# Antibody recognition of a bacteriocin immunity protein

The surface covered by this antibody Fv is a largely helical face of a bacteriocin immunity protein from Lactobacillaceae. It combines exposed phenylalanine and tyrosine rings with positively charged arginines and lysines.

Target sequence: MFKTADKRKYLLDFLEKHPNLNHDEKKVISDTINSLNEPKVLPYREMTAMTNELQKLSLYGKLSDDGKILLKQLNRSNWFFGLYYNIRFFG

Starting Fv: VH: EVQLVESGGGLVQPGGSLRLSCAASGYTYNNYVTHWVRQAPGKGLEWVGMILISDGKTRFNPNFKDRFTISADTSKNTAYLQMNSLRAEDTAVYYCATEFVGDLPIEYWGQGTLVTVSS VL: DIQMTQSPSSLSASVGDRVTITCKSSQSIYDSDYDVDLLAWYQQKPGKAPKLLIYWADYLQSGVPSRFSGSGSGTDFTLTISSLQPEDFATYYCQQAYSVPFTFGQGTKVEIK

The predicted pose of the binder on its target:
């Protein structure tokens, strides 16, 4: 769930299923996939950084329909992670 | 750059109360956890408790149950440690420190504020 | 509660020495969701706040010299300083972030000589 390999696989699968992503979206996603390949990376920080970049694209009207799907899924995933963290450490 | 500044320490009599403040600056407000950690003179570090800034939820070391509370004012990016029924063994330097939510390590620390409990 | 036991309590060493400090937890602090051991190492100099050196057992914090390294898993952890420098004379603490209450080891004081 929170493991680097699971996050990398998710992004690779998303790219495969959504070939109509635009150049800016593909670059943001690909850069994150490459960062998640690096040893001892902090996967949560990397996924958060990607989400912020996609939100910037949304602000400037540069998000495709498929990019909007990804951003929605990431926001939902961030919500579930917040629930897990809260339950685990704050009860 | 993240900066944390504690204040409110001083001399207090046993049974007294004191409120410490931790003012934070230099980071985008979001999902940070503020920790309080203390260190008695010549002793090691002891975790006091923490607060999730976004929603005000807290957790405490059981050793401080019912005597200490933690709160935050998100508009001022400030956390507070309220200490009641103080005892001589509560004499320590009190640090606030911050964690980016989800990363778990306590990354940035304030300079500490000294609390002396003496009759 | 998870007890953290450091060894030794203190040591004396010379500049250039390899220094090894151990930390043992009373139970495993490996987190299967994060896939890391939730252990941190801190350095503290007299009159100063602690400084994060290592997190998740062996991740080097940004800005920390590469002579510092962490190792271990489960319950047994080690901080290594490969070639001790004058600025490394300090007290070192381990800390588990696996479960509340978070707990520190008792500290290891590294002194000159």
């Amino acid at each position: 769930m929170f493991k680097t390999a699971d996050k990398r696989k998710y992004l690779l699968d998303f790219l495969e299923k959504h070939p109509n992503l635009n150049h800016d979206e593909k670059k943001v996603i690909s850069d994150t996939i490459n960062s998640l390949n690096e040893p001892k990376v902090l996967p949560y920080r990397e996924m958060t950084a990607m989400t912020n970049e996609l939100q910037k694209l949304s602000l400037y009207g540069k998000l495709s329909d498929d990019g909007k799907i990804l951003l929605k899924q990431l926001n939902r995933s961030n919500w579930f992670f917040g629930l897990y963290y809260n339950i685990r450490f704050f009860g | 750059e993240v900066q944390l500044v504690e204040s409110g320490g001083g001399l207090v009599q046993p049974g007294g109360s004191l409120r410490l403040s931790c003012a934070a600056s230099g980071y985008t407000y979001n999902n940070y956890v503020t920790h309080w950690v203390r260190q008695a003179p010549g002793k090691g570090l002891e975790w006091v408790g923490m607060i999730l800034i976004s929603d005000g939820k807290t957790r405490f070391n059981p050793n401080f149950k019912d005597r200490f509370t933690i709160s935050a004012d998100t508009s001022k990016n400030t956390a507070y440690l309220q200490m009641n029924s103080l005892r001589a063994e509560d004499t320590a330097v009190y640090y606030c420190a911050t964690e980016f939510v989800g990363d778990l390590p306590i990354e940035y620390w304030g300079q500490g504020t000294l609390v002396t409990v003496s009759s | 509660d998870i007890q953290m036991t450091q060894s030794p309590s203190s040591l004396s060493a010379s500049v250039g020495d390899r220094v090894t400090i151990t930390c043992k937890s009373s139970q495993s602090i490996y987190d299967s969701d994060y896939d890391v051991d939730l252990l941190a190492w801190y350095q503290q100099k007299p009159g100063k706040a602690p400084k994060l050196l290592i997190y998740w057992a062996d991740y080097l914090q940004s800005g920390v010299p590469s002579r510092f390294s962490g190792s271990g898993s489960g319950t047994d952890f080690t901080l290594t300083i490969s070639s001790l420098q004058p600025e490394d004379f300090a007290t070192y603490y381990c800390q588990q972030a696996y479960s509340v209450p978070f707990t520190f080891g008792q500290g290891t004081k590294v002194e000159i000589k």

All structures and outcomes here are computed predictions, with no affinity measured. Binder residues carry the prefix H: (heavy chain) or L: (light chain), and target residues have none. Numbering is sequential along each chain. Each design is made from the best so far, the working design, which is initially the starting Fv.

## 1. H:V33I

The CDR-H1 mutation H:V33I reduces predicted binding. H:Val33 rests against Tyr85 and Phe90. Isoleucine keeps the branched, nonpolar character and adds one carbon, yet the variant has no reliable binding pose. The extra bulk may fit poorly in these surroundings, and valine stays.

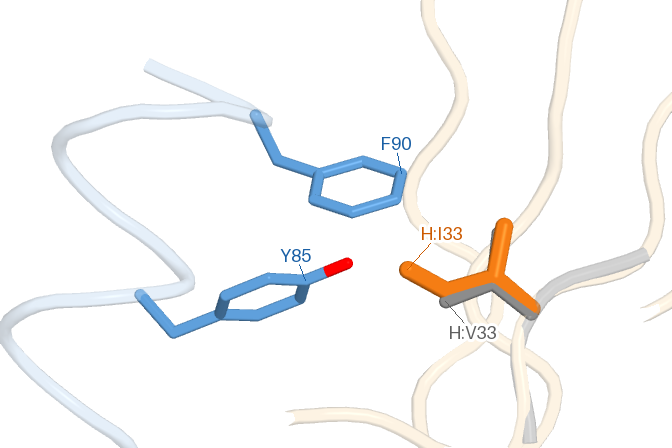
H:V33I overlaid on the earlier pose, with the old side chain gray, the new one orange, and target Tyr85 and Phe90 blue. Dashes in these pictures mark polar contacts in a single prediction; the description keeps to bonds found in a majority of the models.

## 2. H:I51V and H:G102R

Pairing H:I51V in CDR-H2 with H:G102R in CDR-H3 gives a variant that scores below the working design. H:Ile51 only grazes Phe90, as H:Gly102 does Tyr44, Phe81 and Tyr85. Arginine adds bulk and restricts the backbone more than glycine, but the new complex is too uncertain to reveal a cause. Neither mutation is kept.

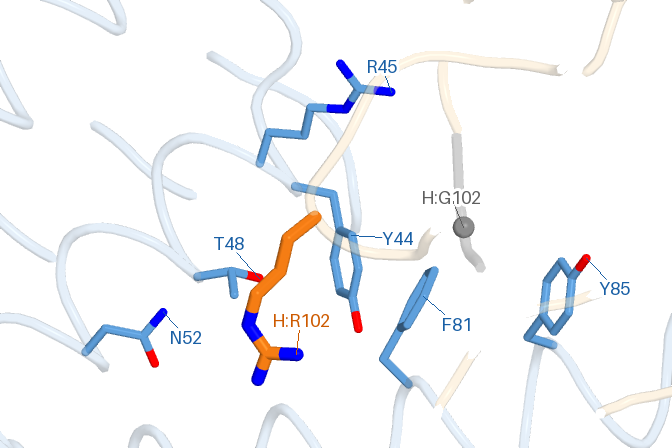
H:G102R overlaid on the earlier pose, near target residues including Tyr44, Phe81 and Tyr85.

## 3. H:G102K, L:S32D, L:D33N and L:L38Q

Predicted affinity falls when H:G102K accompanies the CDR-L1 mutations L:S32D, L:D33N and L:L38Q. Of the original residues, only L:Asp33 is closely engaged, touching Phe2 and hydrogen-bonding to Tyr84. Removing its charge could weaken that bond, although the variant cannot be placed well enough to tell. The set is discarded.

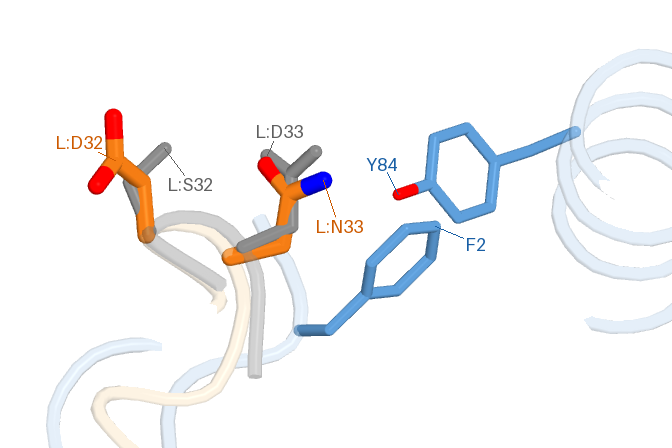
L:D33N and L:S32D superimposed on the earlier pose, with target Phe2 and Tyr84.

## 4. H:R59K and H:E99K

Together, H:R59K in CDR-H2 and H:E99K in CDR-H3 are expected to reduce affinity. H:Arg59 lies against Phe90 and hydrogen-bonds to the Phe89 backbone, while H:Glu99 hydrogen-bonds to Tyr85. Lysine lacks arginine's flat guanidinium group and cannot accept a hydrogen bond as glutamate does. Either loss might explain why no dependable pose emerges, and both original residues remain.

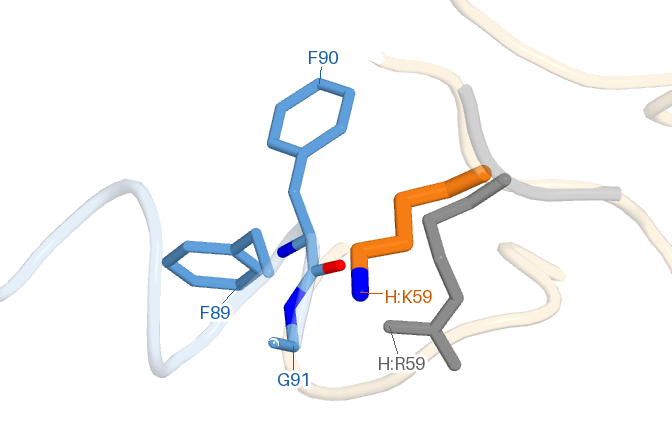
H:R59K overlaid on the earlier pose, beside target Phe89, Phe90 and Gly91.

## 5. H:V33I and L:Y55F

With H:V33I and the framework mutation L:Y55F, predicted binding is reduced. The original side chains meet Tyr85 and Phe90 (H:Val33) and Leu42 (L:Tyr55), and the new contacts are uncertain. The pair is dropped, but since H:V33I is unfavorable alone, this says little about L:Y55F.

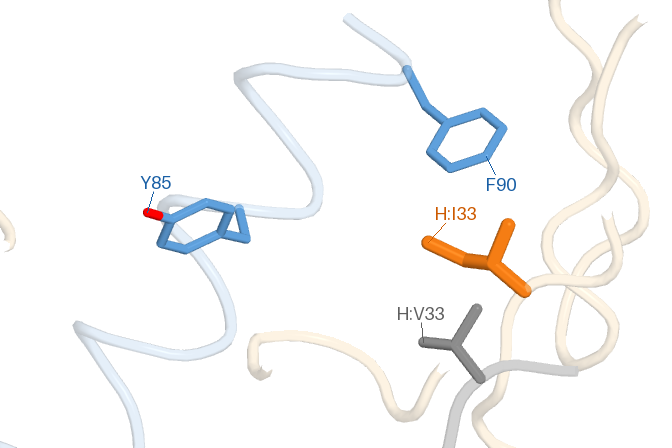
H:V33I with target Tyr85 and Phe90.

## 6. H:G102R and L:Y55F

The combination of H:G102R and L:Y55F scores below the working design. It puts a long, charged side chain near the target's aromatic rings and removes a hydroxyl from the ring contacting Leu42. With no trustworthy complex, contacts cannot explain the result. The starting Fv is retained.

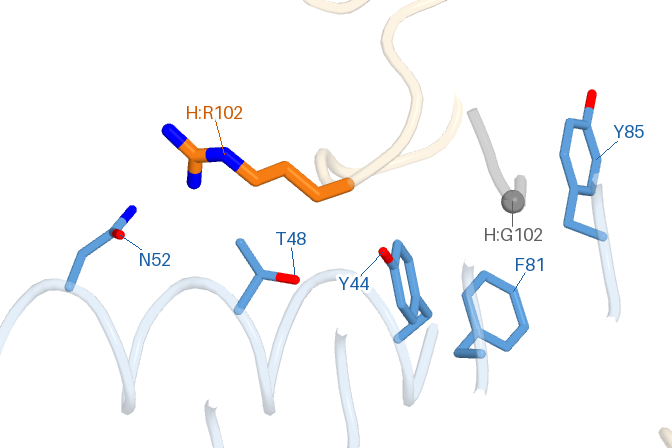
H:G102R superimposed on the earlier pose, with target Tyr44, Thr48, Asn52, Phe81 and Tyr85.

## 7. H:L52K

H:L52K, in CDR-H2, lowers predicted affinity. H:Leu52 makes a nonpolar contact with Phe90, whereas the lysine variant finds no convincing placement. A plausible reason is the cost of shielding a charge from water against this hydrophobic patch. Leucine stays.

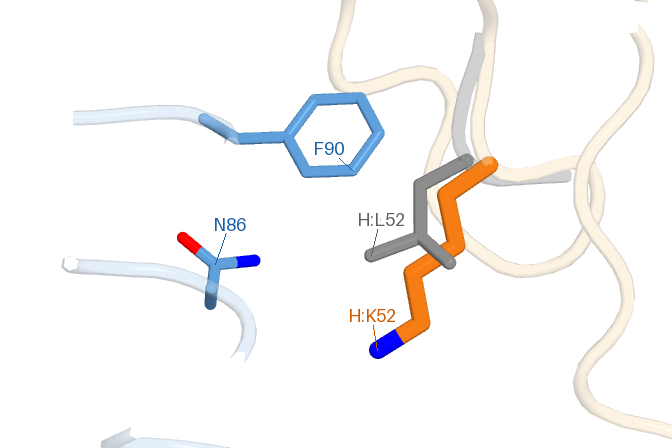
H:L52K overlaid on the earlier pose, near target Asn86 and Phe90.

## 8. H:V33I, H:G102R, H:P105I and L:D35E

When H:V33I, H:G102R, H:P105I and L:D35E are combined, predicted affinity rises sharply. H:Arg102 now lies along Phe81, Gly82 and Tyr85, where glycine offered little contact. Its long chain and flat, cationic tip are chemically suited to aromatic surfaces. H:Ile33 retains Tyr85 and Phe90, and L:Glu35 in CDR-L1 retains Lys3. In CDR-H3, H:Ile105 brushes Leu42 and Arg45, whereas proline had no persistent partner.

Elsewhere, L:Tyr34 and L:Trp56 gain contact with Tyr44, and L:Val100 with Phe89. H:Asp55 and H:Lys57 lose their hydrogen bonds to Asn86, and H:Val101 leaves Tyr85.

Because H:V33I and H:G102R also occur in unfavorable designs, their value appears to depend on context. Replacing proline may let CDR-H3 accommodate them, but no variant isolates that effect. All four mutations enter the working design.

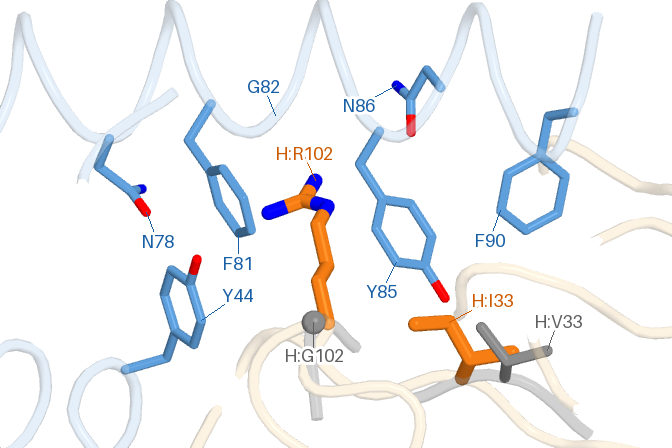
H:G102R and H:V33I among target residues including Phe81, Gly82, Tyr85 and Phe90.

## 9. L:Y55F

Made alone on this background, L:Y55F greatly improves predicted binding and is carried forward. Phenylalanine sits against Leu42 just as tyrosine does, so the contacts do not explain the size of the gain. Losing the hydroxyl may ease burial beside leucine, although any such benefit is insufficient in designs 5 and 6.

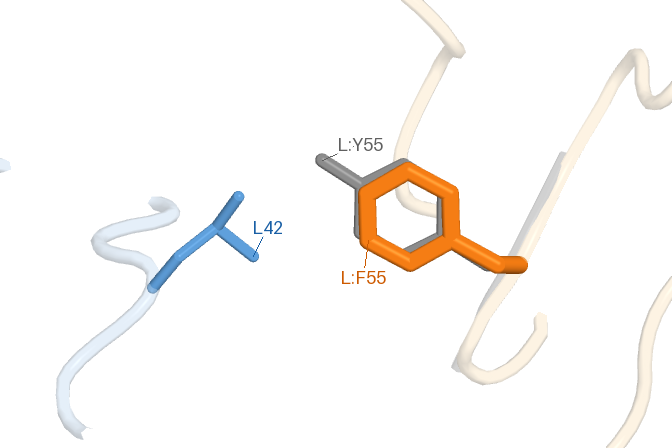
L:Y55F beside target Leu42.

## 10. H:V101I, H:R102Y, H:D103E and L:E35D

The CDR-H3 mutations H:V101I, H:R102Y and H:D103E, with the reversion L:E35D, are expected to reduce affinity. H:Val101 contacts Tyr44, Arg45 and Thr48, but isoleucine only skims Tyr44, and H:Phe100 takes up those partners. H:Tyr102 keeps arginine's partners and adds Tyr44, while H:Glu103 preserves the salt bridge to Arg45.

The shorter L:Asp35 loses glutamate's hydrogen bond to the Thr4 backbone. Nearby, L:Asp33 parts from Phe2 and L:Tyr34 from Tyr44. A looser CDR-L1 fit may outweigh the added contacts, and none of the mutations is kept.

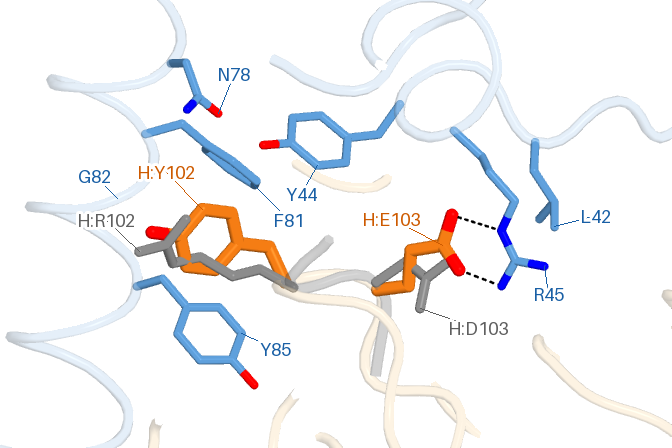
H:R102Y and H:D103E with target residues including Tyr44, Arg45, Phe81 and Tyr85.

## 11. H:R102F, L:E35Y, L:Y59H and L:A97L

Predicted affinity falls steeply with H:R102F, L:E35Y, L:Y59H and L:A97L. H:Phe102 holds Gly82 and Tyr85 but loses Phe81, and L:Tyr35 lacks the bond to Thr4. In CDR-L2, the smaller L:His59 keeps Lys40 but gives up Leu42. L:Leu97 in CDR-L3, like alanine, scarcely reaches Phe89.

L:Asp33 and L:Tyr34 again lose Phe2 and Tyr44. New heavy-chain contacts with Leu42, Arg45 and Asn52 apparently do not compensate for these scattered losses, and the working design stands.

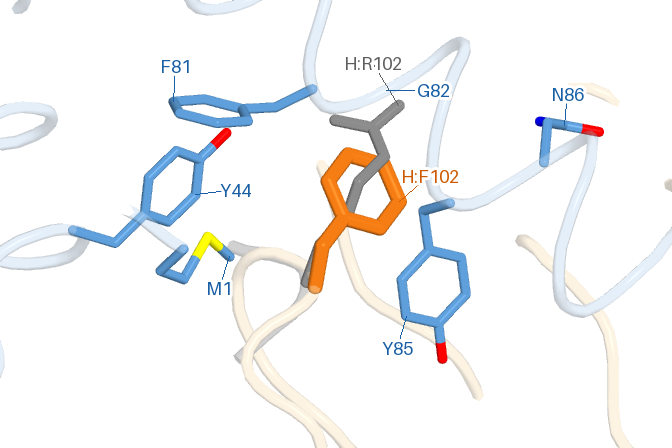
H:R102F with target residues including Phe81, Gly82 and Tyr85.

## 12. L:S32Y and L:Y34V

The design carrying L:S32Y and L:Y34V in CDR-L1 scores far below the working design. L:Ser32 has a backbone hydrogen bond with Lys3, and L:Tyr34 spans Tyr44 and Phe81. Valine is probably too short to bridge those rings, and the new tyrosine may crowd the loop. No reliable pose is available to test either idea, and both mutations are dropped.

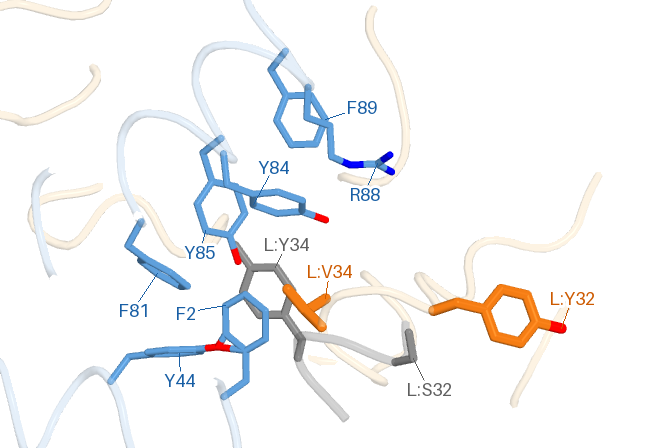
L:Y34V and L:S32Y with target residues including Phe2, Tyr44, Phe81 and Tyr84.

## 13. H:E99A and L:D31Y

Introducing H:E99A and L:D31Y strongly reduces predicted binding. H:Glu99 hydrogen-bonds to Tyr85, and L:Asp31 in CDR-L1 forms a salt bridge with Arg88. The variant's placement is uncertain, but neither replacement can reproduce the original interaction, which suggests that at least one carboxylate matters. Both acids are retained.

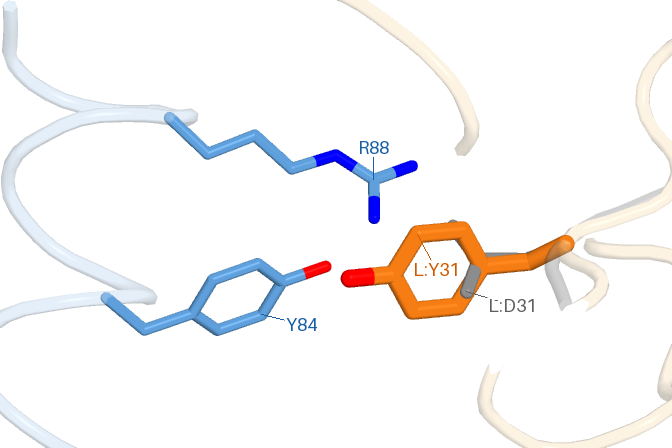
L:D31Y overlaid on the earlier pose, with target Tyr84 and Arg88.

## 14. H:I51V and H:T58D

The CDR-H2 pair H:I51V and H:T58D is expected to enhance affinity and joins the working design. Both positions only graze Phe90, before and after, so direct contacts offer no explanation. Farther away, H:Tyr29 gains Asn52 and H:Phe100 gains Arg45. This hints at an adjustment of the heavy-chain loops, which cannot be credited to either mutation alone.

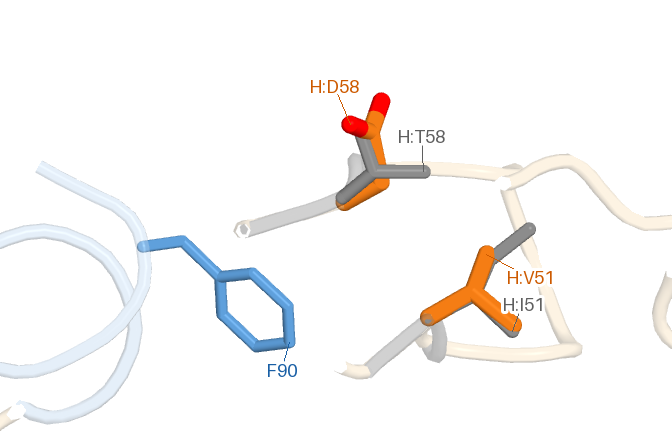
H:I51V and H:T58D near target Phe90.

## 15. H:I33V and L:D58L

With the reversion H:I33V and the CDR-L2 mutation L:D58L, predicted affinity falls markedly. H:Ile33 rests on Tyr85 and Phe90, while L:Asp58 engages Lys40 through a salt bridge and a backbone hydrogen bond. Valine offers less nonpolar surface, and leucine cannot pair with a charge. Either could contribute, but the new contacts are unresolved. Neither mutation is adopted.

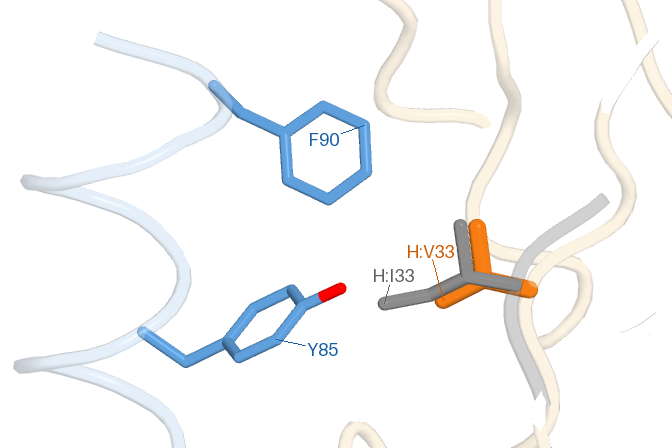
H:I33V with target Tyr85 and Phe90.

## What the target asks of a binder

Design 14 is the best overall, scoring far above the starting Fv with a confidently modelled interface. It carries H:V33I, H:I51V, H:T58D, H:G102R, H:P105I, L:D35E and L:Y55F.

Final Fv: VH: EVQLVESGGGLVQPGGSLRLSCAASGYTYNNYITHWVRQAPGKGLEWVGMVLISDGKDRFNPNFKDRFTISADTSKNTAYLQMNSLRAEDTAVYYCATEFVRDLIIEYWGQGTLVTVSS VL: DIQMTQSPSSLSASVGDRVTITCKSSQSIYDSDYEVDLLAWYQQKPGKAPKLLIFWADYLQSGVPSRFSGSGSGTDFTLTISSLQPEDFATYYCQQAYSVPFTFGQGTKVEIK

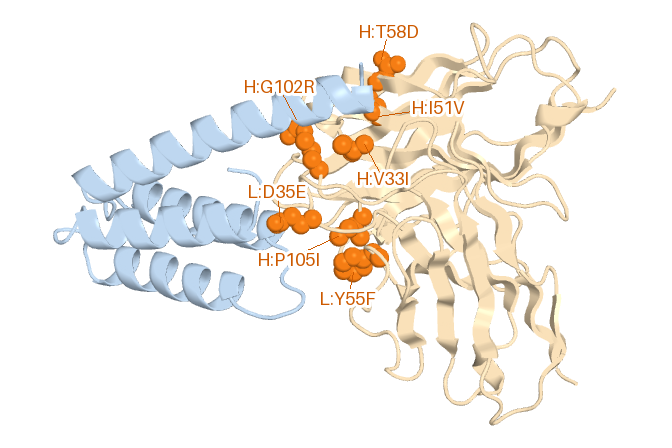
The whole final complex, with the target pale blue, the binder pale orange, and side chains that differ from the start as orange spheres.

The predictions favor nonpolar cover for Tyr85, Phe89 and Phe90, supplied by H:Ile33, H:Met50, H:Leu52, H:Leu104, L:Val100 and L:Phe102. Around Leu42 and Tyr44 they favor the rings of L:Tyr34, L:Phe55, L:Trp56 and L:Tyr59, with L:Y55F the only gain traced to a single mutation. H:Arg102 extends the cover to Phe81 and Gly82, but it and H:Ile33 are favorable here only as part of a set with H:Ile105 and L:Glu35.

The preferred model also answers the target's positive charges with acids: H:Asp103 and H:Glu107 at Arg45, L:Asp31 at Arg88, and L:Asp58 at Lys40. Hydrogen bonds link H:Glu99 to Tyr85, L:Asp33 to Tyr84, and H:Arg59 and L:Glu35 to the target backbone.

The predictions disfavor lysine in place of H:Leu52. On the weaker evidence of combined mutations, they also advise against removing the interfacial acids, shrinking L:Tyr34, or exchanging H:Arg102 for an aromatic residue.